# Mutating an antibody Fv against an XRE-family regulator

Target, a Planctomycetota transcriptional regulator with an XRE-family helix-turn-helix domain: MKQVDVKAKFGQRLRDIRNQMGWSQEHLAAVVGLDRSYVGGVERGERNISIENICKLAEALEINPAVLFEQWGT

Starting antibody Fv: VH: DVKLQESGGGSVKLGGSLKLSCVVSGFSLKLHYMSWVRQTPEKRLELVAVIKDGDSDKYYPDNVKGRFTISRDNAENTLYLQMSSLKSEDTALYYCARLNPFSYSLRYWGQGTSVTVSS VL: DIQLTQSPASLAVSLGQRATISCRASQSVSYGGKTYLHWYQHKPGQPPKLLIKYASTLLSGVPARFSGSGSGTDFTLNIHPVEEEDTATYYCQHYSDDSLTFGGGTKLEIK

Predicted structure:
């Protein structure tokens, strides 16, 4: 089986959800209280995001954190 | 820009039925917890229903359980409240609102739709 | 079930003075280091507006003259200085066990 790049899968999912809301990376970063470059790095799969930052993102987006782990197979 | 718009309110007789709608835009309905909250003539605010991000994951207070059903059509970005066996105490202004799954606070509300239950 | 009792039911405050609104819970509304007590402003003809979450955290765009405090079962919303646009009914709200409940409301008038 191919190894799943979990950072890339998470990053793509975050980007998809953010785009569905019409938010820029800068807007998401401002709402969460993170750097825009950090958010960009997470979306590109370049950062191993902590569970605390995952939950900060989910709270800012007003979604269940589990939503960020859905649809990784697509 | 998050926007919620209720419709379907009106006058209905005791024991009757009514279906409320809430069209949303600026977010994907399927990803979010949603709720119905009503304001009674006495100006009290009361939770009526919650639907989580799962299709069958719903909550109702005892006073509406078995009579009201929250549902959604994700393709149409529309939330519903089916009300049956209506009572006079169901007379209220009904709001749809997006529910934060962490705080259970309600930042985004519609304008409300009025329901009057009369004998 | 957790009940919220707001006091007073109504108050009139002079422009520029302090309004103090109390919310008392029948049981603690704290879980996991957070206090699930929120405050709303409700003006006629508008939906309720969330002002404060988690007892004391102001939402973005809410004027700094609003503040929330309290712990355990006793919570306070303060408005200082009170301005004309603050005429509204204020509600506290708690969360537990997938449910949420509002206080009975406090009507603030500017005299």
């Amino acid at each position: 089986m191919k190894q799943v790049d979990v950072k890339a899968k998470f990053g793509q999912r975050l980007r998809d959800i953010r785009n569905q809301m019409g938010w820029s990376q800068e807007h998401l970063a401002a709402v969460v209280g993170l750097d825009r470059s950090y958010v960009g790095g997470v979306e590109r799969g370049e950062r191993n995001i902590s569970i605390e930052n995952i939950c900060k993102l989910a709270e800012a987006l007003e979604i269940n954190p589990a939503v960020l782990f859905e649809q990784w197979g697509t | 820009d998050v926007k919620l718009q209720e419709s379907g309110g009106g006058s209905v007789k005791l024991g009757g039925s009514l279906k409320l709608s809430c069209v949303v835009s600026g977010f994907s309905l399927k990803l979010h917890y949603m709720s119905w909250v009503r304001q009674t003539p006495e100006k009290r605010l009361e939770l009526v229903a919650v639907i989580k991000d799962g299709d069958s994951d719903k909550y109702y207070p005892d006073n509406v359980k078995g009579r009201f059903t929250i549902s959604r059509d994700n393709a149409e970005n529309t939330l519903y409240l089916q009300m049956s066996s209506l009572k006079s105490e169901d007379t209220a202004l009904y709001y749809c609102a997006r529910l934060n799954p962490f705080s259970y606070s309600l930042r985004y509300w519609g304008q409300g739709t009025s329901v009057t239950v009369s004998s | 079930d957790i009940q919220l009792t707001q006091s007073p039911a109504s108050l009139a405050v002079s422009l520029g003075q302090r309004a103090t609104i109390s919310c008392r819970a029948s049981q603690s509304v704290s879980y996991g280091g957070k206090t699930y007590l929120h405050w709303y402003q409700h003006k006629p003809g508008q939906p309720p507006k969330l002002l404060i979450k988690y007892a004391s955290t102001l939402l973005s765009g809410v004027p700094a003259r609003f503040s929330g405090s309290g712990s355990g079962t006793d919570f306070t919303l303060n408005i200082h200085p009170v301005e004309e646009e603050d005429t509204a009914t204020y509600y506290c709200q708690h969360y537990s066990d997938d449910s949420l409940t509002f206080g009975g409301g406090t009507k603030l008038e500017i005299k």

H: and L: mark the antibody's heavy and light chains, each numbered sequentially; unprefixed residues belong to the target. The starting site runs from helical C55, A58, E59 and L61, through the E62–N64 loop, to P65, V67 and E70. Every structure and outcome here comes from computation, with nothing measured in an assay.

## H:H32F and H:Y33W

In CDR-H1, H:H32 hydrogen-bonds to the L61 backbone and rests against E62 and I63, while H:Y33 hydrogen-bonds to N64. Is this mutant predicted to hold the target more tightly than the starting design?

Seemingly not; its grip loosens. H:F32 reaches M21 and H:W33 only grazes N64. Both hydrogen bonds disappear, which may outweigh the added packing.

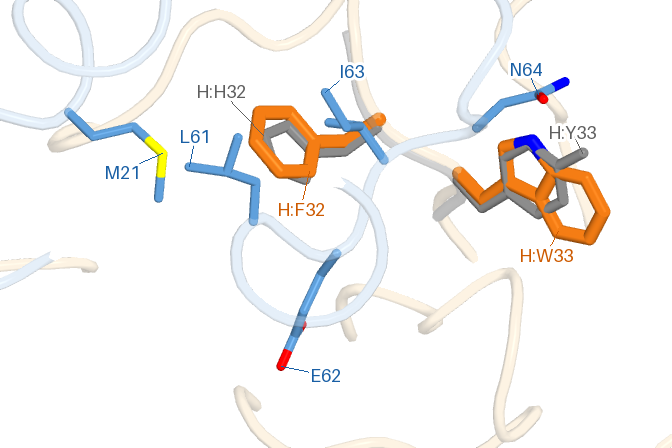
H:H32F and H:Y33W beside M21 and L61–N64, with old side chains gray, new ones orange and target residues blue. Only one of the repeated predictions is pictured each time, with dashes for its possible hydrogen bonds; the text goes by what most predictions agree on, which may be fewer bonds.

## H:R98P and H:N100D

Both CDR-H3 residues touch E62, H:R98 through a salt bridge. Are these mutations a good idea for binding?

A bad idea: predicted binding drops, and the model cannot place the mutant reliably. Removing a positive charge and adding a negative one beside a glutamate is plausibly unfavorable, and proline may distort the loop.

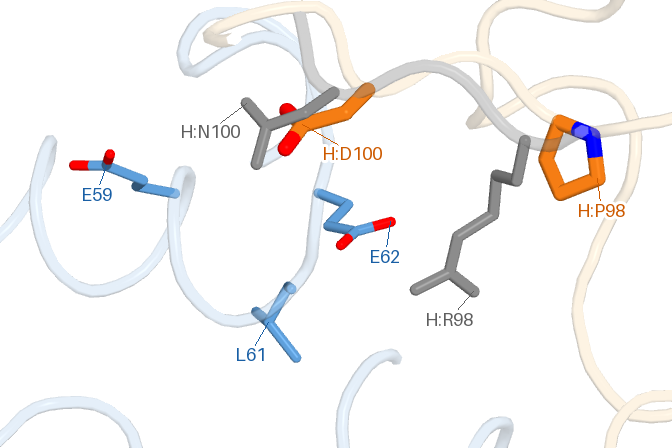
H:R98P and H:N100D with E59, L61 and E62.

## H:H32F and H:D53H

H:H32 bonds to the L61 backbone, and H:D53, in CDR-H2, sits near the like charge of E70. Would you call this pair beneficial, detrimental or neutral?

Neutral, by prediction. H:H53 hydrogen-bonds to E70 and lies against N64 and V67, but H:F32 trades its backbone bond for contact with M21, and CDR-H3 loses some packing on E62 and C55. Gains and losses may cancel, and the starting design stays the best so far.

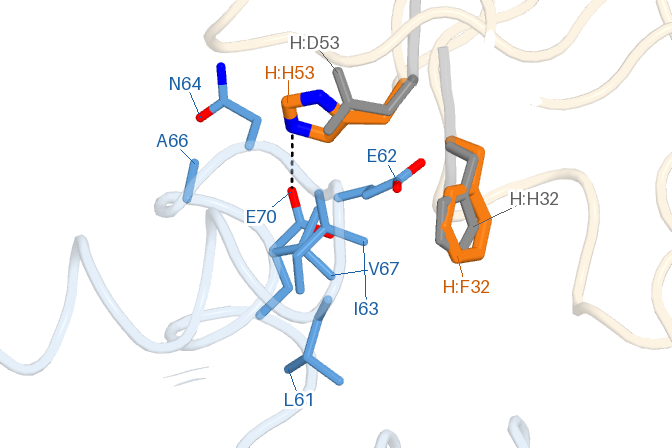
H:H32F and H:D53H with L61–N64, V67 and E70.

## H:L31Y and H:F102M

H:L31, in CDR-H1, touches V67; H:F102, in CDR-H3, covers C55, A58, E59 and P65. Does this pair make a weaker binder?

No, it is predicted to be stronger and becomes the best design so far. H:Y31 still meets V67, and H:M102 keeps C55, E59 and P65. H:N100 gains a hydrogen bond to the E59 backbone, while H:Y108 and L:Y54 add packing on E62 and E59. Flexible methionine may let the loop settle closer, though either mutation could be responsible.

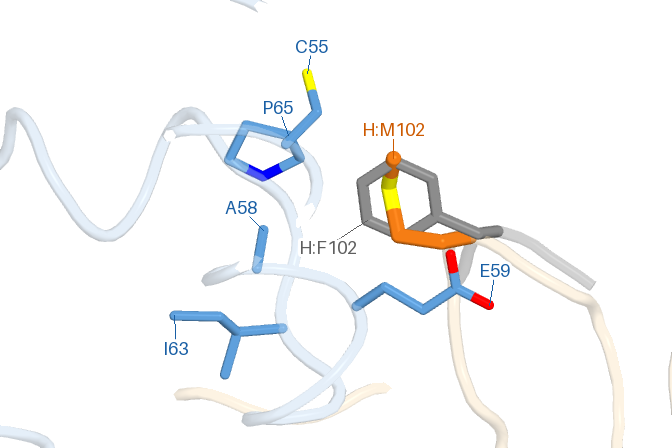
H:F102M with C55, A58, E59, I63 and P65.

## H:Y33L and H:M102Y

H:Y33 bonds to N64, and H:M102 lies on C55, E59 and P65. Before ordering this mutant, should you expect better or worse binding than from the best design so far?

Much worse, and no dependable pose emerges. Leucine cannot hydrogen-bond to N64, and tyrosine's hydroxyl may suit the patch at C55 and P65 poorly.

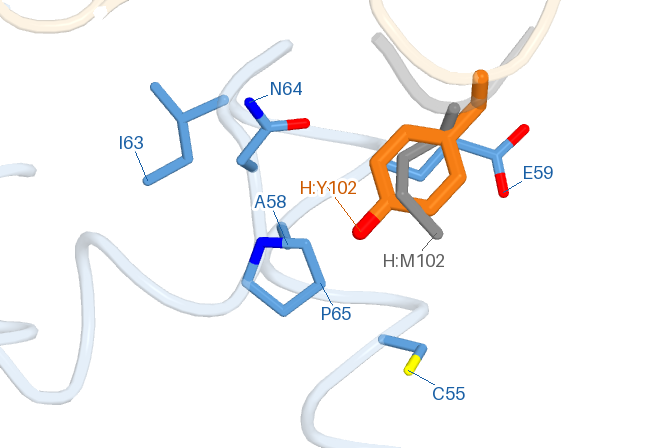
H:M102Y with C55, A58, E59 and P65.

## H:Y33E and H:N100L

H:Y33 bonds to N64; H:N100 bonds to the E59 backbone and touches E62. Does the modelled grip tighten?

Seemingly not; it loosens greatly, leaving the binding position uncertain. Leucine has no polar side-chain group, and glutamate brings negative charge to an already acidic site, so both may hurt.

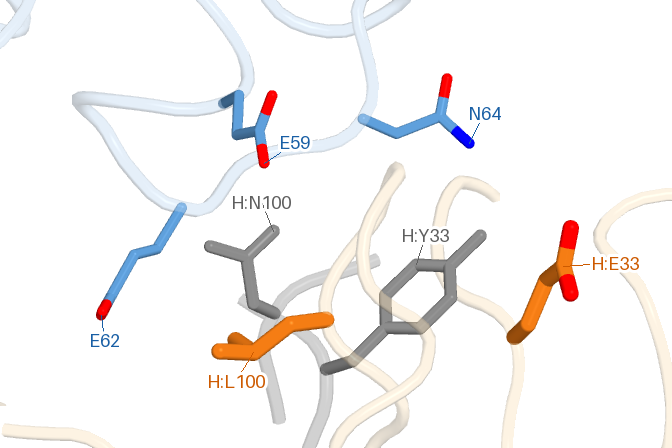
H:Y33E and H:N100L with E59, E62 and N64.

## H:S28P, H:D53H and L:G32S

H:S28, in CDR-H1, brushes Q20, H:D53 faces E70, and L:G32, in CDR-L1, makes no lasting contact. Good idea or bad for binding?

A good idea: predicted affinity rises, and all three mutations carry forward in the new best design so far. H:P28 nestles against Q20 and M21. H:H53 replaces a likely repulsion with a hydrogen bond to E70 and packs against N64 and V67. H:Y31 now reaches I17 and bonds to Q20, while H:Y108 leaves E62 and L:S32 stays clear of the target. The heavy-chain pair probably supplies the gain, but neither mutation is tested alone.

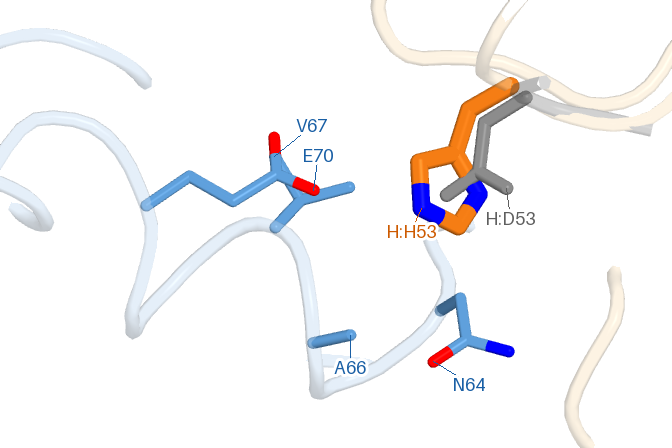
H:D53H with N64, A66, V67 and E70.

## H:Y33W, H:H53E and H:M102F

H:Y33 bonds to N64, H:H53 bonds to E70, and H:M102 covers C55, A58, E59 and P65. Is this trio beneficial, detrimental or neutral?

Strongly detrimental in the model. H:W33 hardly reaches N64, H:E53 bonds to N64 instead of E70, and H:F102 misses C55. E59 loses its bond to H:N100 and its salt bridges to L:K34 and framework residue L:K53. The larger rings and restored negative charge may together unseat the interface.

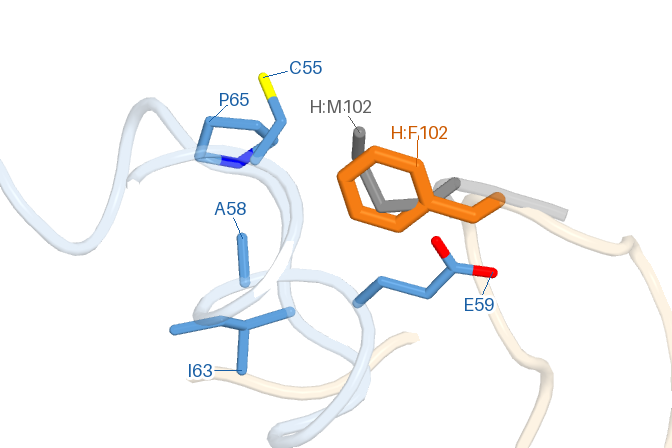
H:M102F with C55, A58, E59 and P65.

## L:K34R and L:S96Q

L:K34, in CDR-L1, forms a salt bridge with E59; L:S96, in CDR-L3, has no stable contact. Do these mutations weaken binding?

No, predicted binding is essentially unchanged, and neither is kept. L:R34 preserves the salt bridge and L:Q96 remains off the interface, suggesting that either positive side chain serves E59.

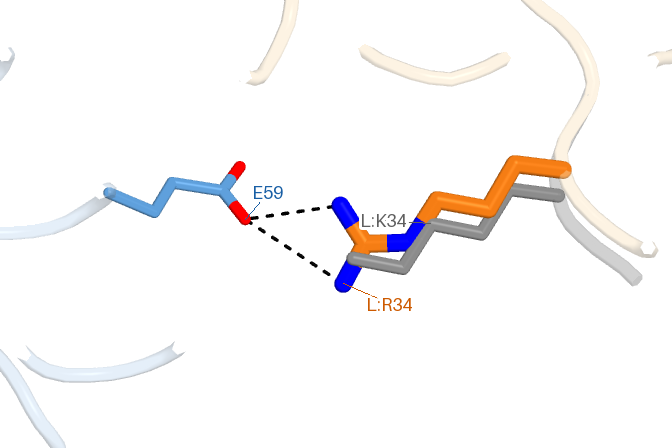
L:K34R beside E59.

## H:H53N and H:R98N

H:H53 contacts N64, V67 and E70, and H:R98 pairs with the charge on E62. If you order this mutant, should you expect better or worse binding?

Worse; predicted binding drops. H:N53 only skims N64 and V67 and loses E70, while H:N98 offers E62 a hydrogen bond in place of the salt bridge. H:N100 and H:R107 add contacts with E62, but CDR-H1 loses some with Q20 and M21. Asparagine probably lacks the ring surface useful at one position and the charge useful at the other.

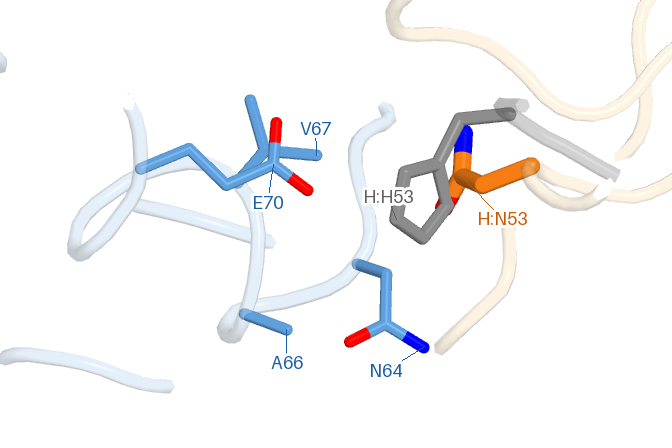
H:H53N with N64, A66, V67 and E70.

## H:P28A, H:Y33W and H:S103K

H:P28 rests on Q20 and M21, H:Y33 bonds to N64, and H:S103, in CDR-H3, grazes E59. Is the target held more tightly?

Seemingly not; the predicted grip is far looser. H:A28 loses M21, and H:W33 touches N64 without a hydrogen bond. H:K103 forms a salt bridge with E59, but L:K34, L:K53 and H:N100 all lose their bonds to that residue. The new lysine may displace those partners, although the same losses accompanied H:Y33W earlier without it.

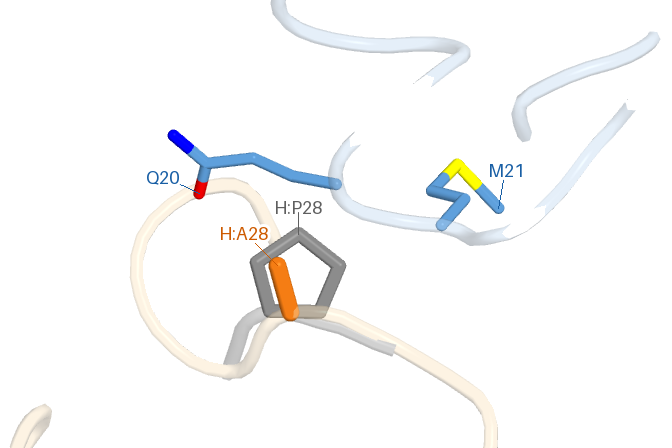
H:P28A with Q20 and M21.

## H:Y33G and H:N100G

These residues hydrogen-bond to N64 and the E59 backbone, respectively, and both contribute packing. Is a pair of glycines a good idea?

A bad one: computed binding falls sharply. Neither glycine keeps a steady contact. H:R107 picks up E62, but H:P28 slips off M21 and H:M102 off C55. The missing side chains probably leave gaps and make the loops floppier.

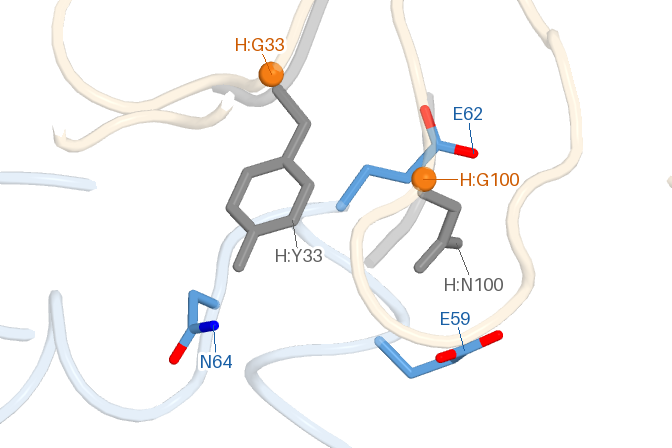
H:Y33G and H:N100G with E59, E62 and N64.

## H:P101L and H:S103T

H:P101, in CDR-H3, lies along E62, I63 and N64, while H:S103 just reaches E59. Beneficial, detrimental or neutral?

Severely detrimental by prediction, with no trustworthy pose. Proline may shape CDR-H3 to fit the target's loop, though threonine's added bulk could also interfere.

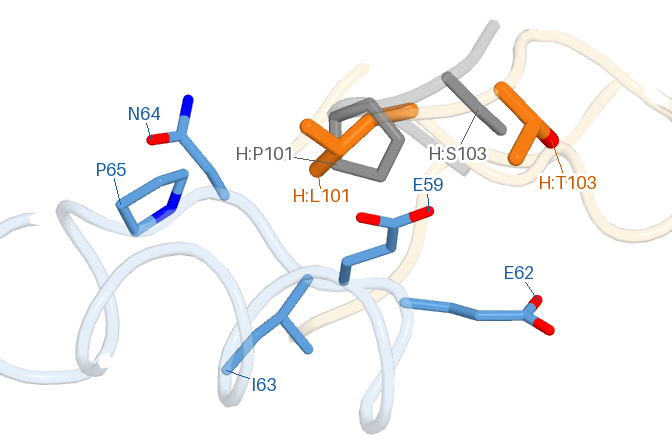
H:P101L and H:S103T with E59 and E62–P65.

## L:K34R and L:T35S

L:K34 pairs with E59, and its neighbor L:T35 has no consistent contact. Is this mutant a weaker binder?

No, modelled binding stays about level, so the best design so far stands. Arginine again maintains the salt bridge, and L:S35 remains out of contact, which probably explains the small effect.

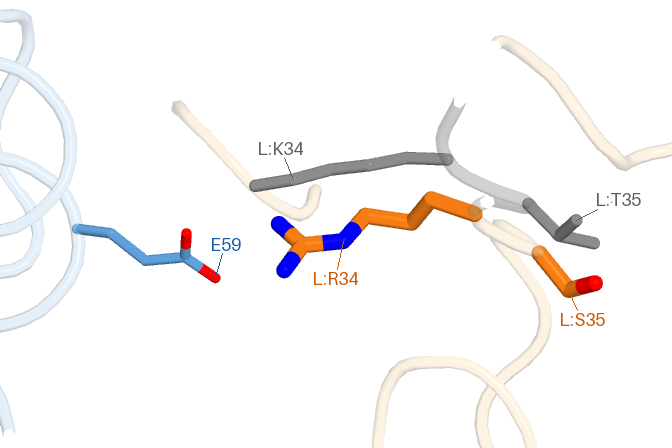
L:K34R and L:T35S with E59.

## H:H32F and L:S96Q

H:H32 bonds to the L61 backbone and touches E62 and I63; L:S96 sits off the interface. With an order in mind, should you expect better or worse binding?

Neither; the prediction is about the same, and the mutations are not kept. L:Q96 makes no steady contact, while H:F32 holds E62 and I63 and swaps the hydrogen bond for packing on M21. That looks like an even trade, pointing to H:Y33W as the likelier liability in the first mutant.

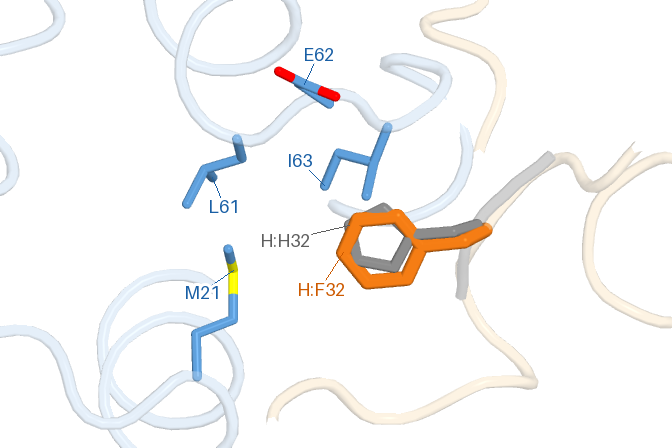
H:H32F with M21, L61, E62 and I63.

## H:Y31K, H:Y33H and H:R107M

H:Y31 hydrogen-bonds to R13 and Q20 and packs against I17 and V67. H:Y33 bonds to N64, and H:R107, in CDR-H3, brushes E62. Does this mutant hold on more tightly?

Seemingly not; its predicted grip weakens drastically, and its placement is unreliable. Lysine may repel R13, histidine may fall short of N64, and methionine removes a positive charge near E62. Their shares cannot be separated.

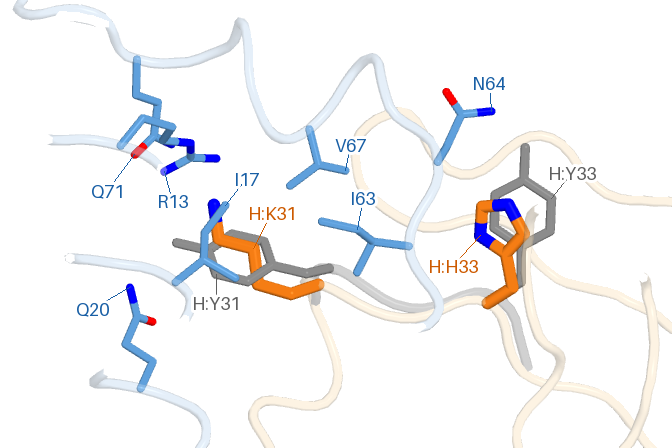
H:Y31K and H:Y33H, laid onto the earlier design's pose, with R13, I17, Q20, N64 and V67.

## What this target wants from a binder

The overall best design carries H:S28P, H:L31Y, H:D53H, H:F102M and L:G32S. It has a confidently modelled interface and is predicted to bind far better than the start.

Its sequence: VH: DVKLQESGGGSVKLGGSLKLSCVVSGFPLKYHYMSWVRQTPEKRLELVAVIKHGDSDKYYPDNVKGRFTISRDNAENTLYLQMSSLKSEDTALYYCARLNPMSYSLRYWGQGTSVTVSS VL: DIQLTQSPASLAVSLGQRATISCRASQSVSYSGKTYLHWYQHKPGQPPKLLIKYASTLLSGVPARFSGSGSGTDFTLNIHPVEEEDTATYYCQHYSDDSLTFGGGTKLEIK

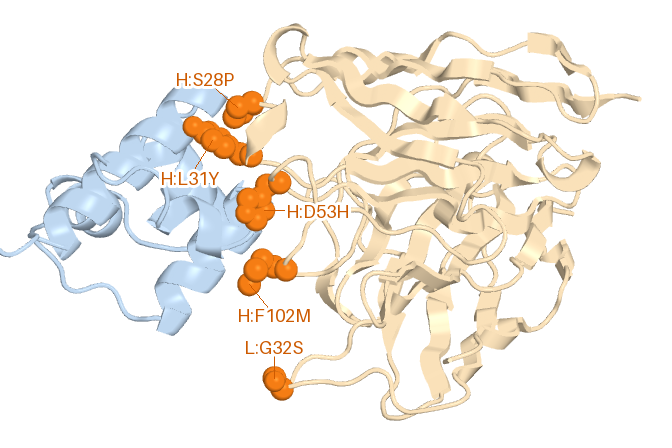
The final complex, with the target pale blue, the binder pale orange and side chains that differ from the start as orange spheres.

The predictions favor positive and polar partners for the target's glutamates. H:R98 meets E62, while L:K53, L:Y54, H:N100 and lysine or arginine at L:34 surround E59. Histidine at H:53 suits E70 and also covers N64 and V67.

For packing, they favor proline at H:28 against Q20 and M21, tyrosine at H:31 across R13, I17, Q20 and V67, proline at H:101 along the E62–N64 loop, and methionine at H:102 over C55, A58 and P65. Histidine and phenylalanine both fit H:32. Tyrosine at H:33, bonded to N64, looks especially worth keeping, since every mutant that replaces it fares worse.

Because the mutations come in groups, these individual preferences remain inferences. The predictions argue against acidic side chains near the glutamates, against stripping the polar partners from E59, E62 and N64, and against replacing H:P101. They show little to gain from conservative changes to light-chain residues outside the interface.